# Reading a nanobody interface with FlaF, mutation by mutation

The starting design is a nanobody that lies against a mostly helical surface of the flagellar biosynthesis regulator FlaF from Elioraea, using chiefly its CDR1 and CDR3 loops.

Target sequence, possibly a single domain: MTLNHGFILSSPEAFASTAERLLAAGDDLVARSKAFGDQQALWGEVLAAIAASGDTLPSALRDDLLRLAALVLEDLEEVEPDLALHVTVNRAMRDGLGEG

Starting nanobody: QVQLQESGGGLVQAGGSLRLSCAASGHTFSTQGTGWFRQAPGKEREFVGAINLEDGSTSYADSVKDRFTISRDNAKNTVYLEMNNLKPEDTAVYYCAASLMLSGPLRRASSYDYWGQGTQVTVSS

Numbering runs sequentially along each chain, without an antibody scheme. All structures and binding effects here are model predictions, not experimental findings.

In CDR3, Leu100 and Tyr114 rest on FlaF Thr88, while residues 101 to 103 gather around FlaF Asp64, and Arg108 forms a salt bridge with FlaF Glu99. CDR1 meets the target's Arg67, Leu71, Asp82 and Leu85. Each round mutates the working design, the best found so far.

## Round 1: F29V/L100W/S103Y

Phe29 packs on FlaF Leu71, and Leu100 on its Thr88 and Val89. Ser103 touches the target's Ala60 and Leu61 and hydrogen-bonds to Asp64 through both backbone and side chain.

The variant ranks far lower, with no reliable pose. Two bulky aromatic rings may crowd the helices, and tyrosine probably cannot reproduce serine's short-reach hydrogen bond.

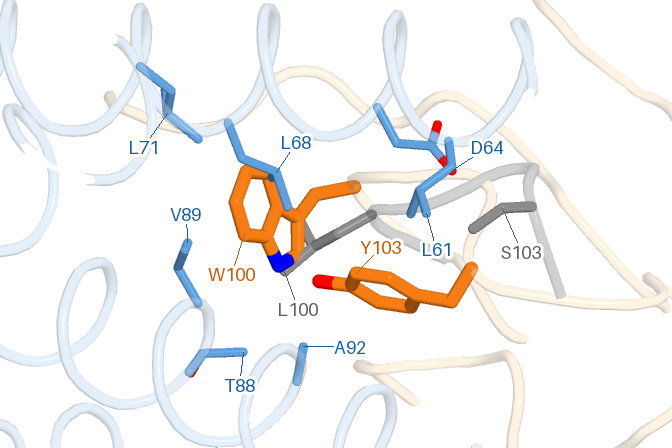
L100W and S103Y overlaid on the earlier pose near FlaF Asp64 and Thr88, with old side chains gray, new ones orange and target residues blue. Only one of the repeated predictions is pictured each time, with dashes for its possible hydrogen bonds; the text counts only contacts that most of the models share.

## Round 2: L100T/D113T/Y114A

Leu100 and Tyr114 share FlaF Thr88, while Asp113 only grazes Thr88 and Ala92.

Predicted affinity falls sharply, and the binder's placement becomes uncertain. Shrinking both leucine and tyrosine plausibly uncovers a nonpolar patch.

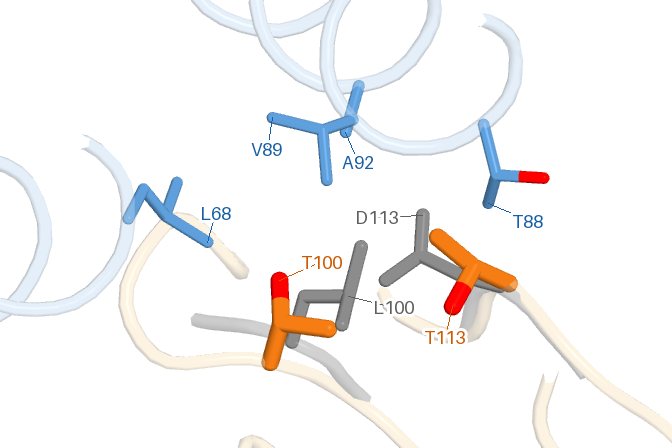
L100T and D113T on the earlier pose, beside FlaF Thr88, Val89 and Ala92.

## Round 3: L102Q/S110Q/D113L

Leu102 bonds to FlaF Asp64 through its backbone. Ser110 brushes the target's Glu99, and Asp113 its Thr88 and Ala92.

The set is predicted to impair binding severely, and no dependable pose emerges. The old side chains touch so little that contacts do not explain this.

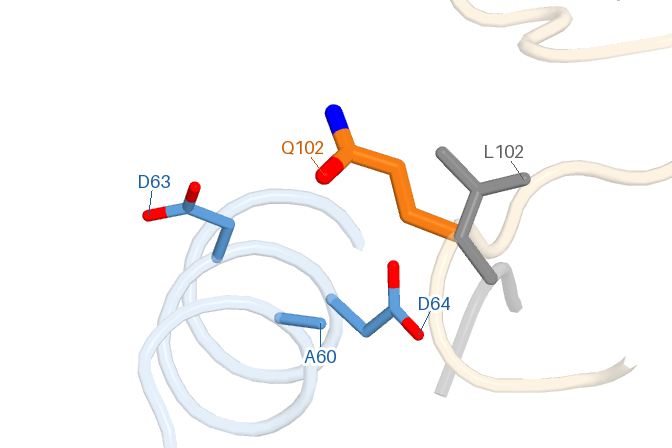
L102Q near FlaF Ala60, Asp63 and Asp64.

## Round 4: M101R/L102Y/Y114Q

Met101 lies against FlaF Asp64 and Leu68, Leu102 makes its backbone bond, and Tyr114 covers FlaF Thr88.

This design ranks much lower and has no settled pose. Arginine could in principle pair with Asp64, but putting a charge beside Leu68 may cost more than it gains.

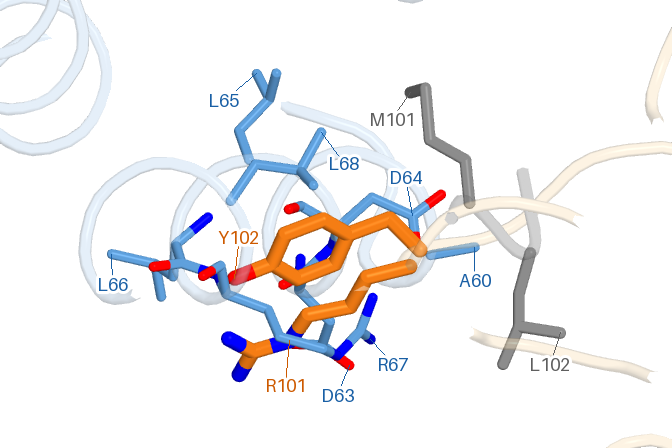
M101R and L102Y on the earlier pose, near FlaF Asp64 and Leu68.

## Round 5: S30G/Q32L/D113N

Ser30 packs on FlaF Leu71, Gln32 packs on and hydrogen-bonds to FlaF Arg67, and Asp113 sits at the rim.

Predicted affinity falls, again without a trustworthy pose. Glycine has no side chain to pack and leucine's cannot hydrogen-bond, so CDR1 may lose its grip.

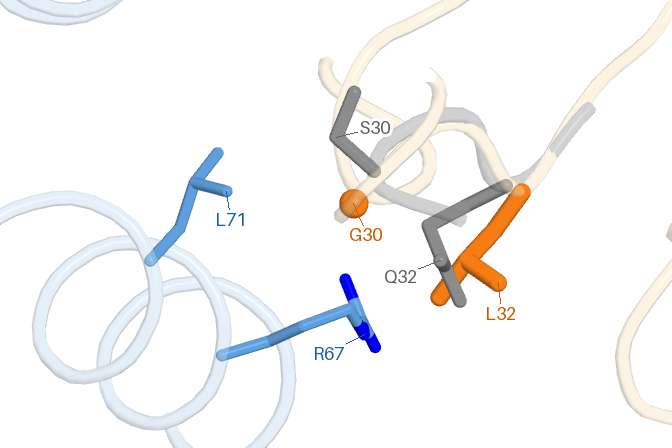
Q32L and S30G on the earlier pose, by FlaF Arg67 and Leu71.

## Round 6: G33A/L102Q/G104I

Neither glycine makes steady contact with the target, and Leu102 holds FlaF Asp64 by its backbone.

The variant ranks higher and becomes the working design. Gln102 keeps the backbone bond, Ala33 makes no steady contact, and Ile104 packs on FlaF Gly96. A glycine leaves a helix surface open to a nonpolar side chain, which may explain the gain. It comes even though the binder's Gln1 and His27 lose their hydrogen bonds to FlaF Asp82, and it shows that round 3 did not rule out Gln102.

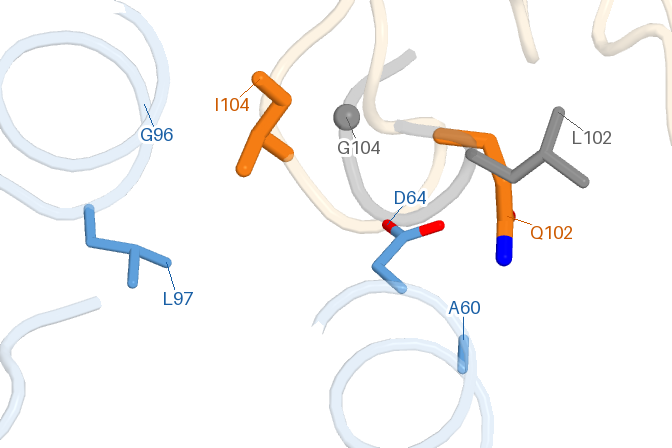
L102Q and G104I with FlaF Asp64, Gly96 and Leu97.

## Round 7: S30I/Q102L/I104L

Ser30 now only skims FlaF Leu71. Gln102 bonds to the target's Asp64, and Ile104 rests on its Gly96.

Predicted affinity is essentially unchanged, so the working design stays. Ile30 packs on Leu71, while both leucines preserve their predecessors' contacts. Either each swap matters little or their effects cancel.

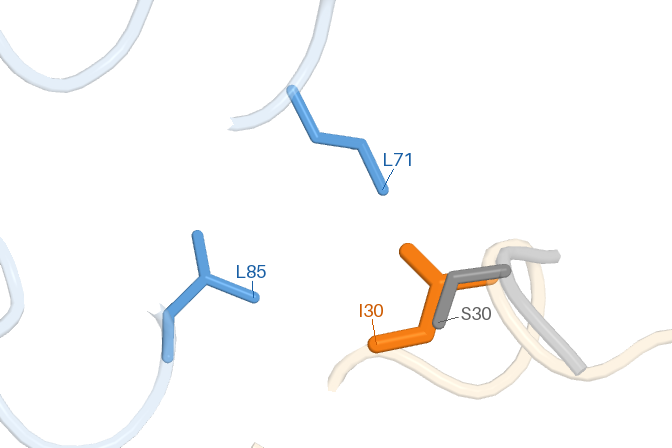
S30I beside FlaF Leu71 and Leu85.

## Round 8: M101Y/R108L

Met101 packs on FlaF Asp64 and Leu68, and Arg108 lightly touches the target around Asp95 and Gly96.

The pair ranks far lower and yields no convincing pose. A rigid ring may not fit where flexible methionine does, and leucine lacks arginine's hydrogen-bond donors.

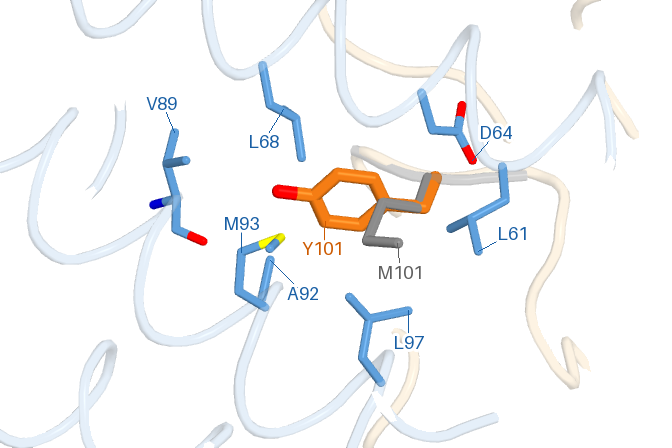
M101Y on the earlier pose, among FlaF Asp64, Leu68, Ala92 and Leu97.

## Round 9: S30I/A109E

Ser30 makes only faint contact with FlaF Leu71, and Ala109 has no steady partner.

These mutations are predicted to improve binding, and both are kept. Ile30 packs on Leu71, a natural nonpolar pairing, and its backbone hydrogen-bonds to FlaF Arg67. Glu109 has no steady contact, but since S30I brought no net gain in round 7, isoleucine cannot take sole credit.

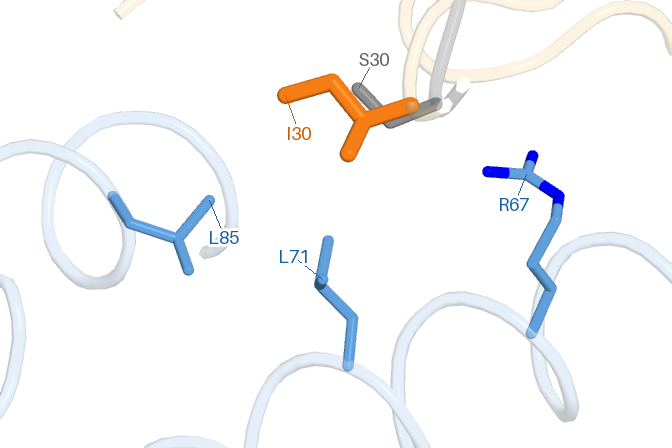
S30I with FlaF Arg67, Leu71 and Leu85.

## Round 10: I30V/I104T/P105G

Ile30 engages FlaF Arg67 and Leu71, Ile104 covers FlaF Gly96, and Pro105 makes no steady contact.

Predicted affinity falls steeply. Yet Val30 and Thr104 keep the same partners, and the binder's Arg108 regains its salt bridge to FlaF Glu99, so the contacts give no clear explanation. Smaller side chains may bury less surface, and glycine in place of proline may loosen CDR3.

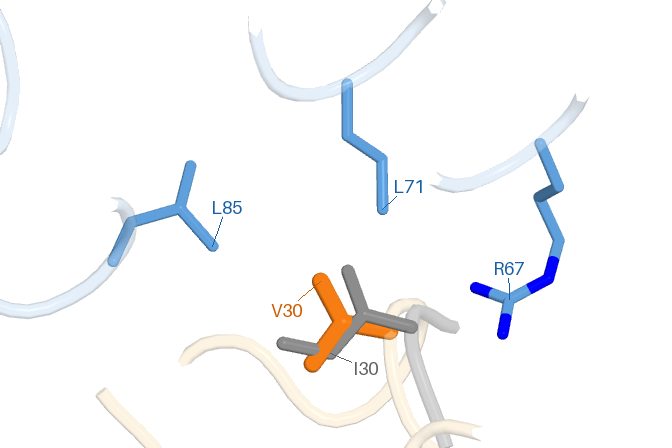
I30V facing FlaF Arg67, Leu71 and Leu85.

## Round 11: F29N/R107G/S110G

Phe29 no longer has a steady target contact, nor does Arg107. Ser110 grazes FlaF Asp95 and Gly96.

This variant ranks higher, and all three mutations carry forward. Their own contacts are unchanged, but the binder's Arg108 gains a hydrogen bond to the backbone of FlaF Asp95, and its Gln1 gains one to FlaF Thr88. The flanking glycines may let Arg108 settle into place.

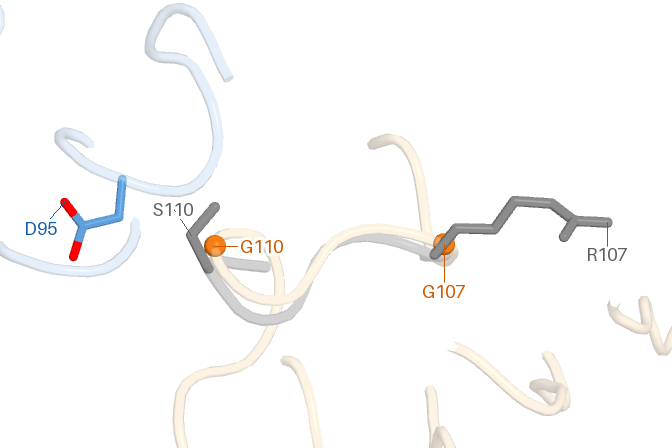
S110G and R107G near FlaF Asp95.

## Round 12: Q32A/N52K/Q102L

Gln32 packs on FlaF Arg67, Asn52 in CDR2 has no steady contact, and Gln102 bonds to FlaF Asp64.

A large fall in predicted affinity follows. Ala32 scarcely reaches Arg67, Lys52 finds no partner, and Leu102 keeps the backbone bond. The binder's Gln1 and His27 return to FlaF Asp82, while Met101 leaves FlaF Ala92 and Arg108 loses its bonds to the target backbone. The nanobody may have rocked away from its CDR3 contacts.

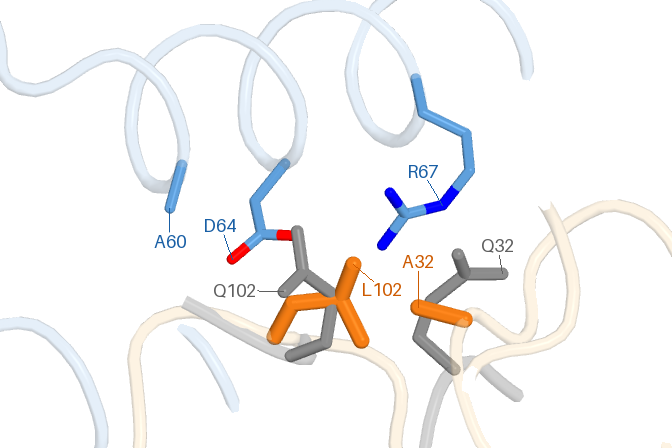
Q102L and Q32A with FlaF Ala60, Asp64 and Arg67.

## Round 13: L100E/S103I/G110S

Leu100 sits on FlaF Thr88 and Val89, Ser103 bonds twice to FlaF Asp64, and Gly110 skims the target's Asp95 and Gly96.

The design ranks far lower, its pose unresolved. Glutamate would press a charge against a largely nonpolar patch, and isoleucine has no hydroxyl for Asp64.

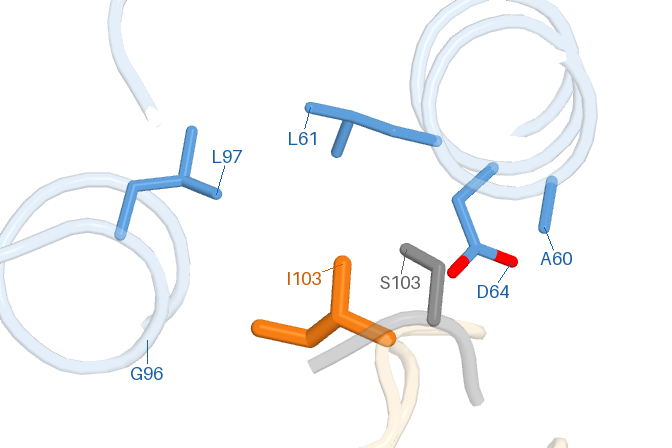
S103I on the earlier pose, near FlaF Ala60, Leu61 and Asp64.

## Round 14: L100F/R108N/Y114A

Leu100 and Tyr114 pack on FlaF Thr88, and Arg108 bonds to the backbone of FlaF Asp95 and Gly96.

The changes are predicted to impair binding greatly, leaving no credible pose. Asparagine is probably too short to replace arginine, and phenylalanine may not make up for the lost tyrosine.

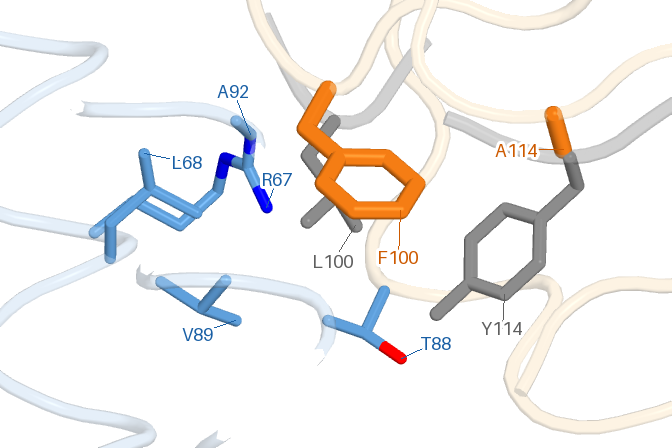
L100F and Y114A around FlaF Thr88, Val89 and Ala92.

## Round 15: L100F/S103P/R108P

Leu100 covers FlaF Thr88 and Val89, while Ser103 and Arg108 hydrogen-bond to the target's Asp64 and Asp95–Gly96, respectively.

Predicted affinity falls a long way, with no clear placement. Proline has neither a backbone NH nor a polar side chain to make those bonds, and it may distort the loop.

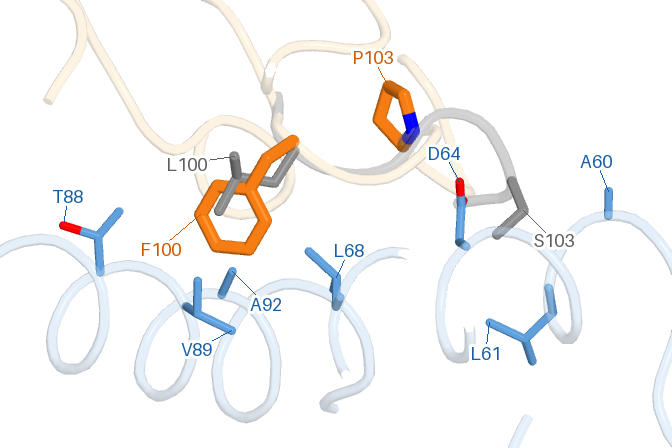
L100F and S103P on the earlier pose, with FlaF Asp64, Thr88 and Val89.

## Round 16: M101L/R108K/D113R

Met101 now spans FlaF Asp64, Leu68, Ala92 and Leu97. Arg108 holds the target backbone, and Asp113 packs on FlaF Ala92.

The variant ranks much lower and cannot be placed reliably. Leucine lacks methionine's reach and lysine lacks arginine's forked tip, though the charge reversal at 113 could equally be responsible.

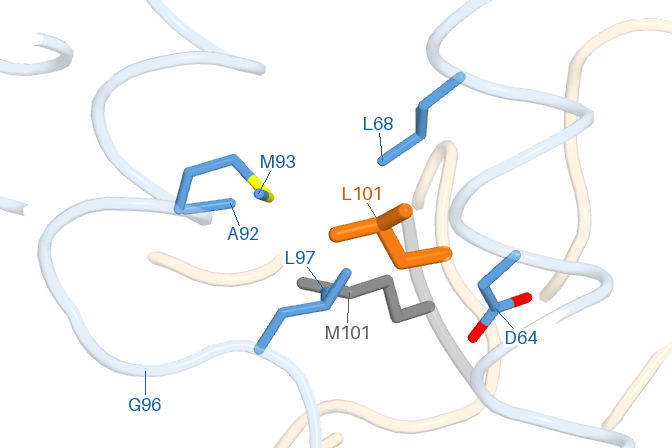
M101L among FlaF Leu68, Ala92, Met93 and Leu97.

## The final design and what FlaF favors

The best design comes from round 11. It carries F29N/S30I/G33A/L102Q/G104I/R107G/A109E/S110G, ranks far higher than the start and has a confidently predicted interface.

Final nanobody: QVQLQESGGGLVQAGGSLRLSCAASGHTNITQATGWFRQAPGKEREFVGAINLEDGSTSYADSVKDRFTISRDNAKNTVYLEMNNLKPEDTAVYYCAASLMQSIPLGREGSYDYWGQGTQVTVSS

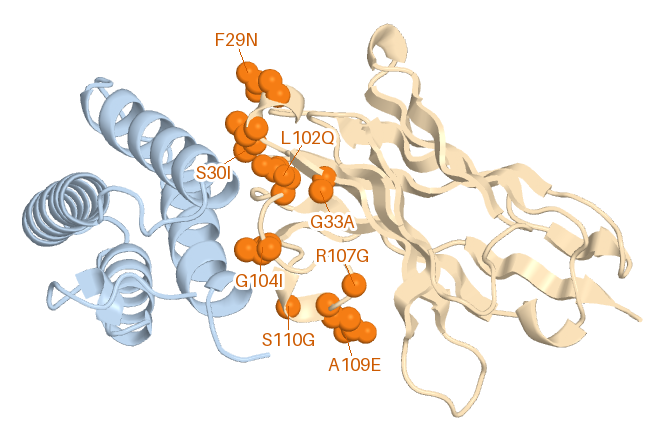
The final complex, with FlaF pale blue, the nanobody pale orange and side chains that differ from the start as orange spheres.

No mutation was tested alone, so preferences at single positions are inferences. The predictions favor a CDR3 with Leu100 and Tyr114 on the target's Thr88 patch and flexible, nonpolar Met101 reaching Leu68, Ala92 and Leu97. They also favor a small hydroxyl at 103 for FlaF Asp64, and arginine at 108 for the backbone of FlaF Asp95 and Gly96. Position 102 binds through its backbone and can hold glutamine or leucine.

Around this core, the predictions favor isoleucine or leucine at 104 over FlaF Gly96, isoleucine at 30 against FlaF Leu71, and glutamine at 32 along FlaF Arg67. Bonds to the target's Asp82 and Glu99 appear dispensable.

They disfavor charges or aromatic rings at 100 and 101, loss of the hydroxyl-bearing serine at 103, and trimming Tyr114. Every variant that replaces Arg108 or Asp113 also ranks lower, so both are best left in place.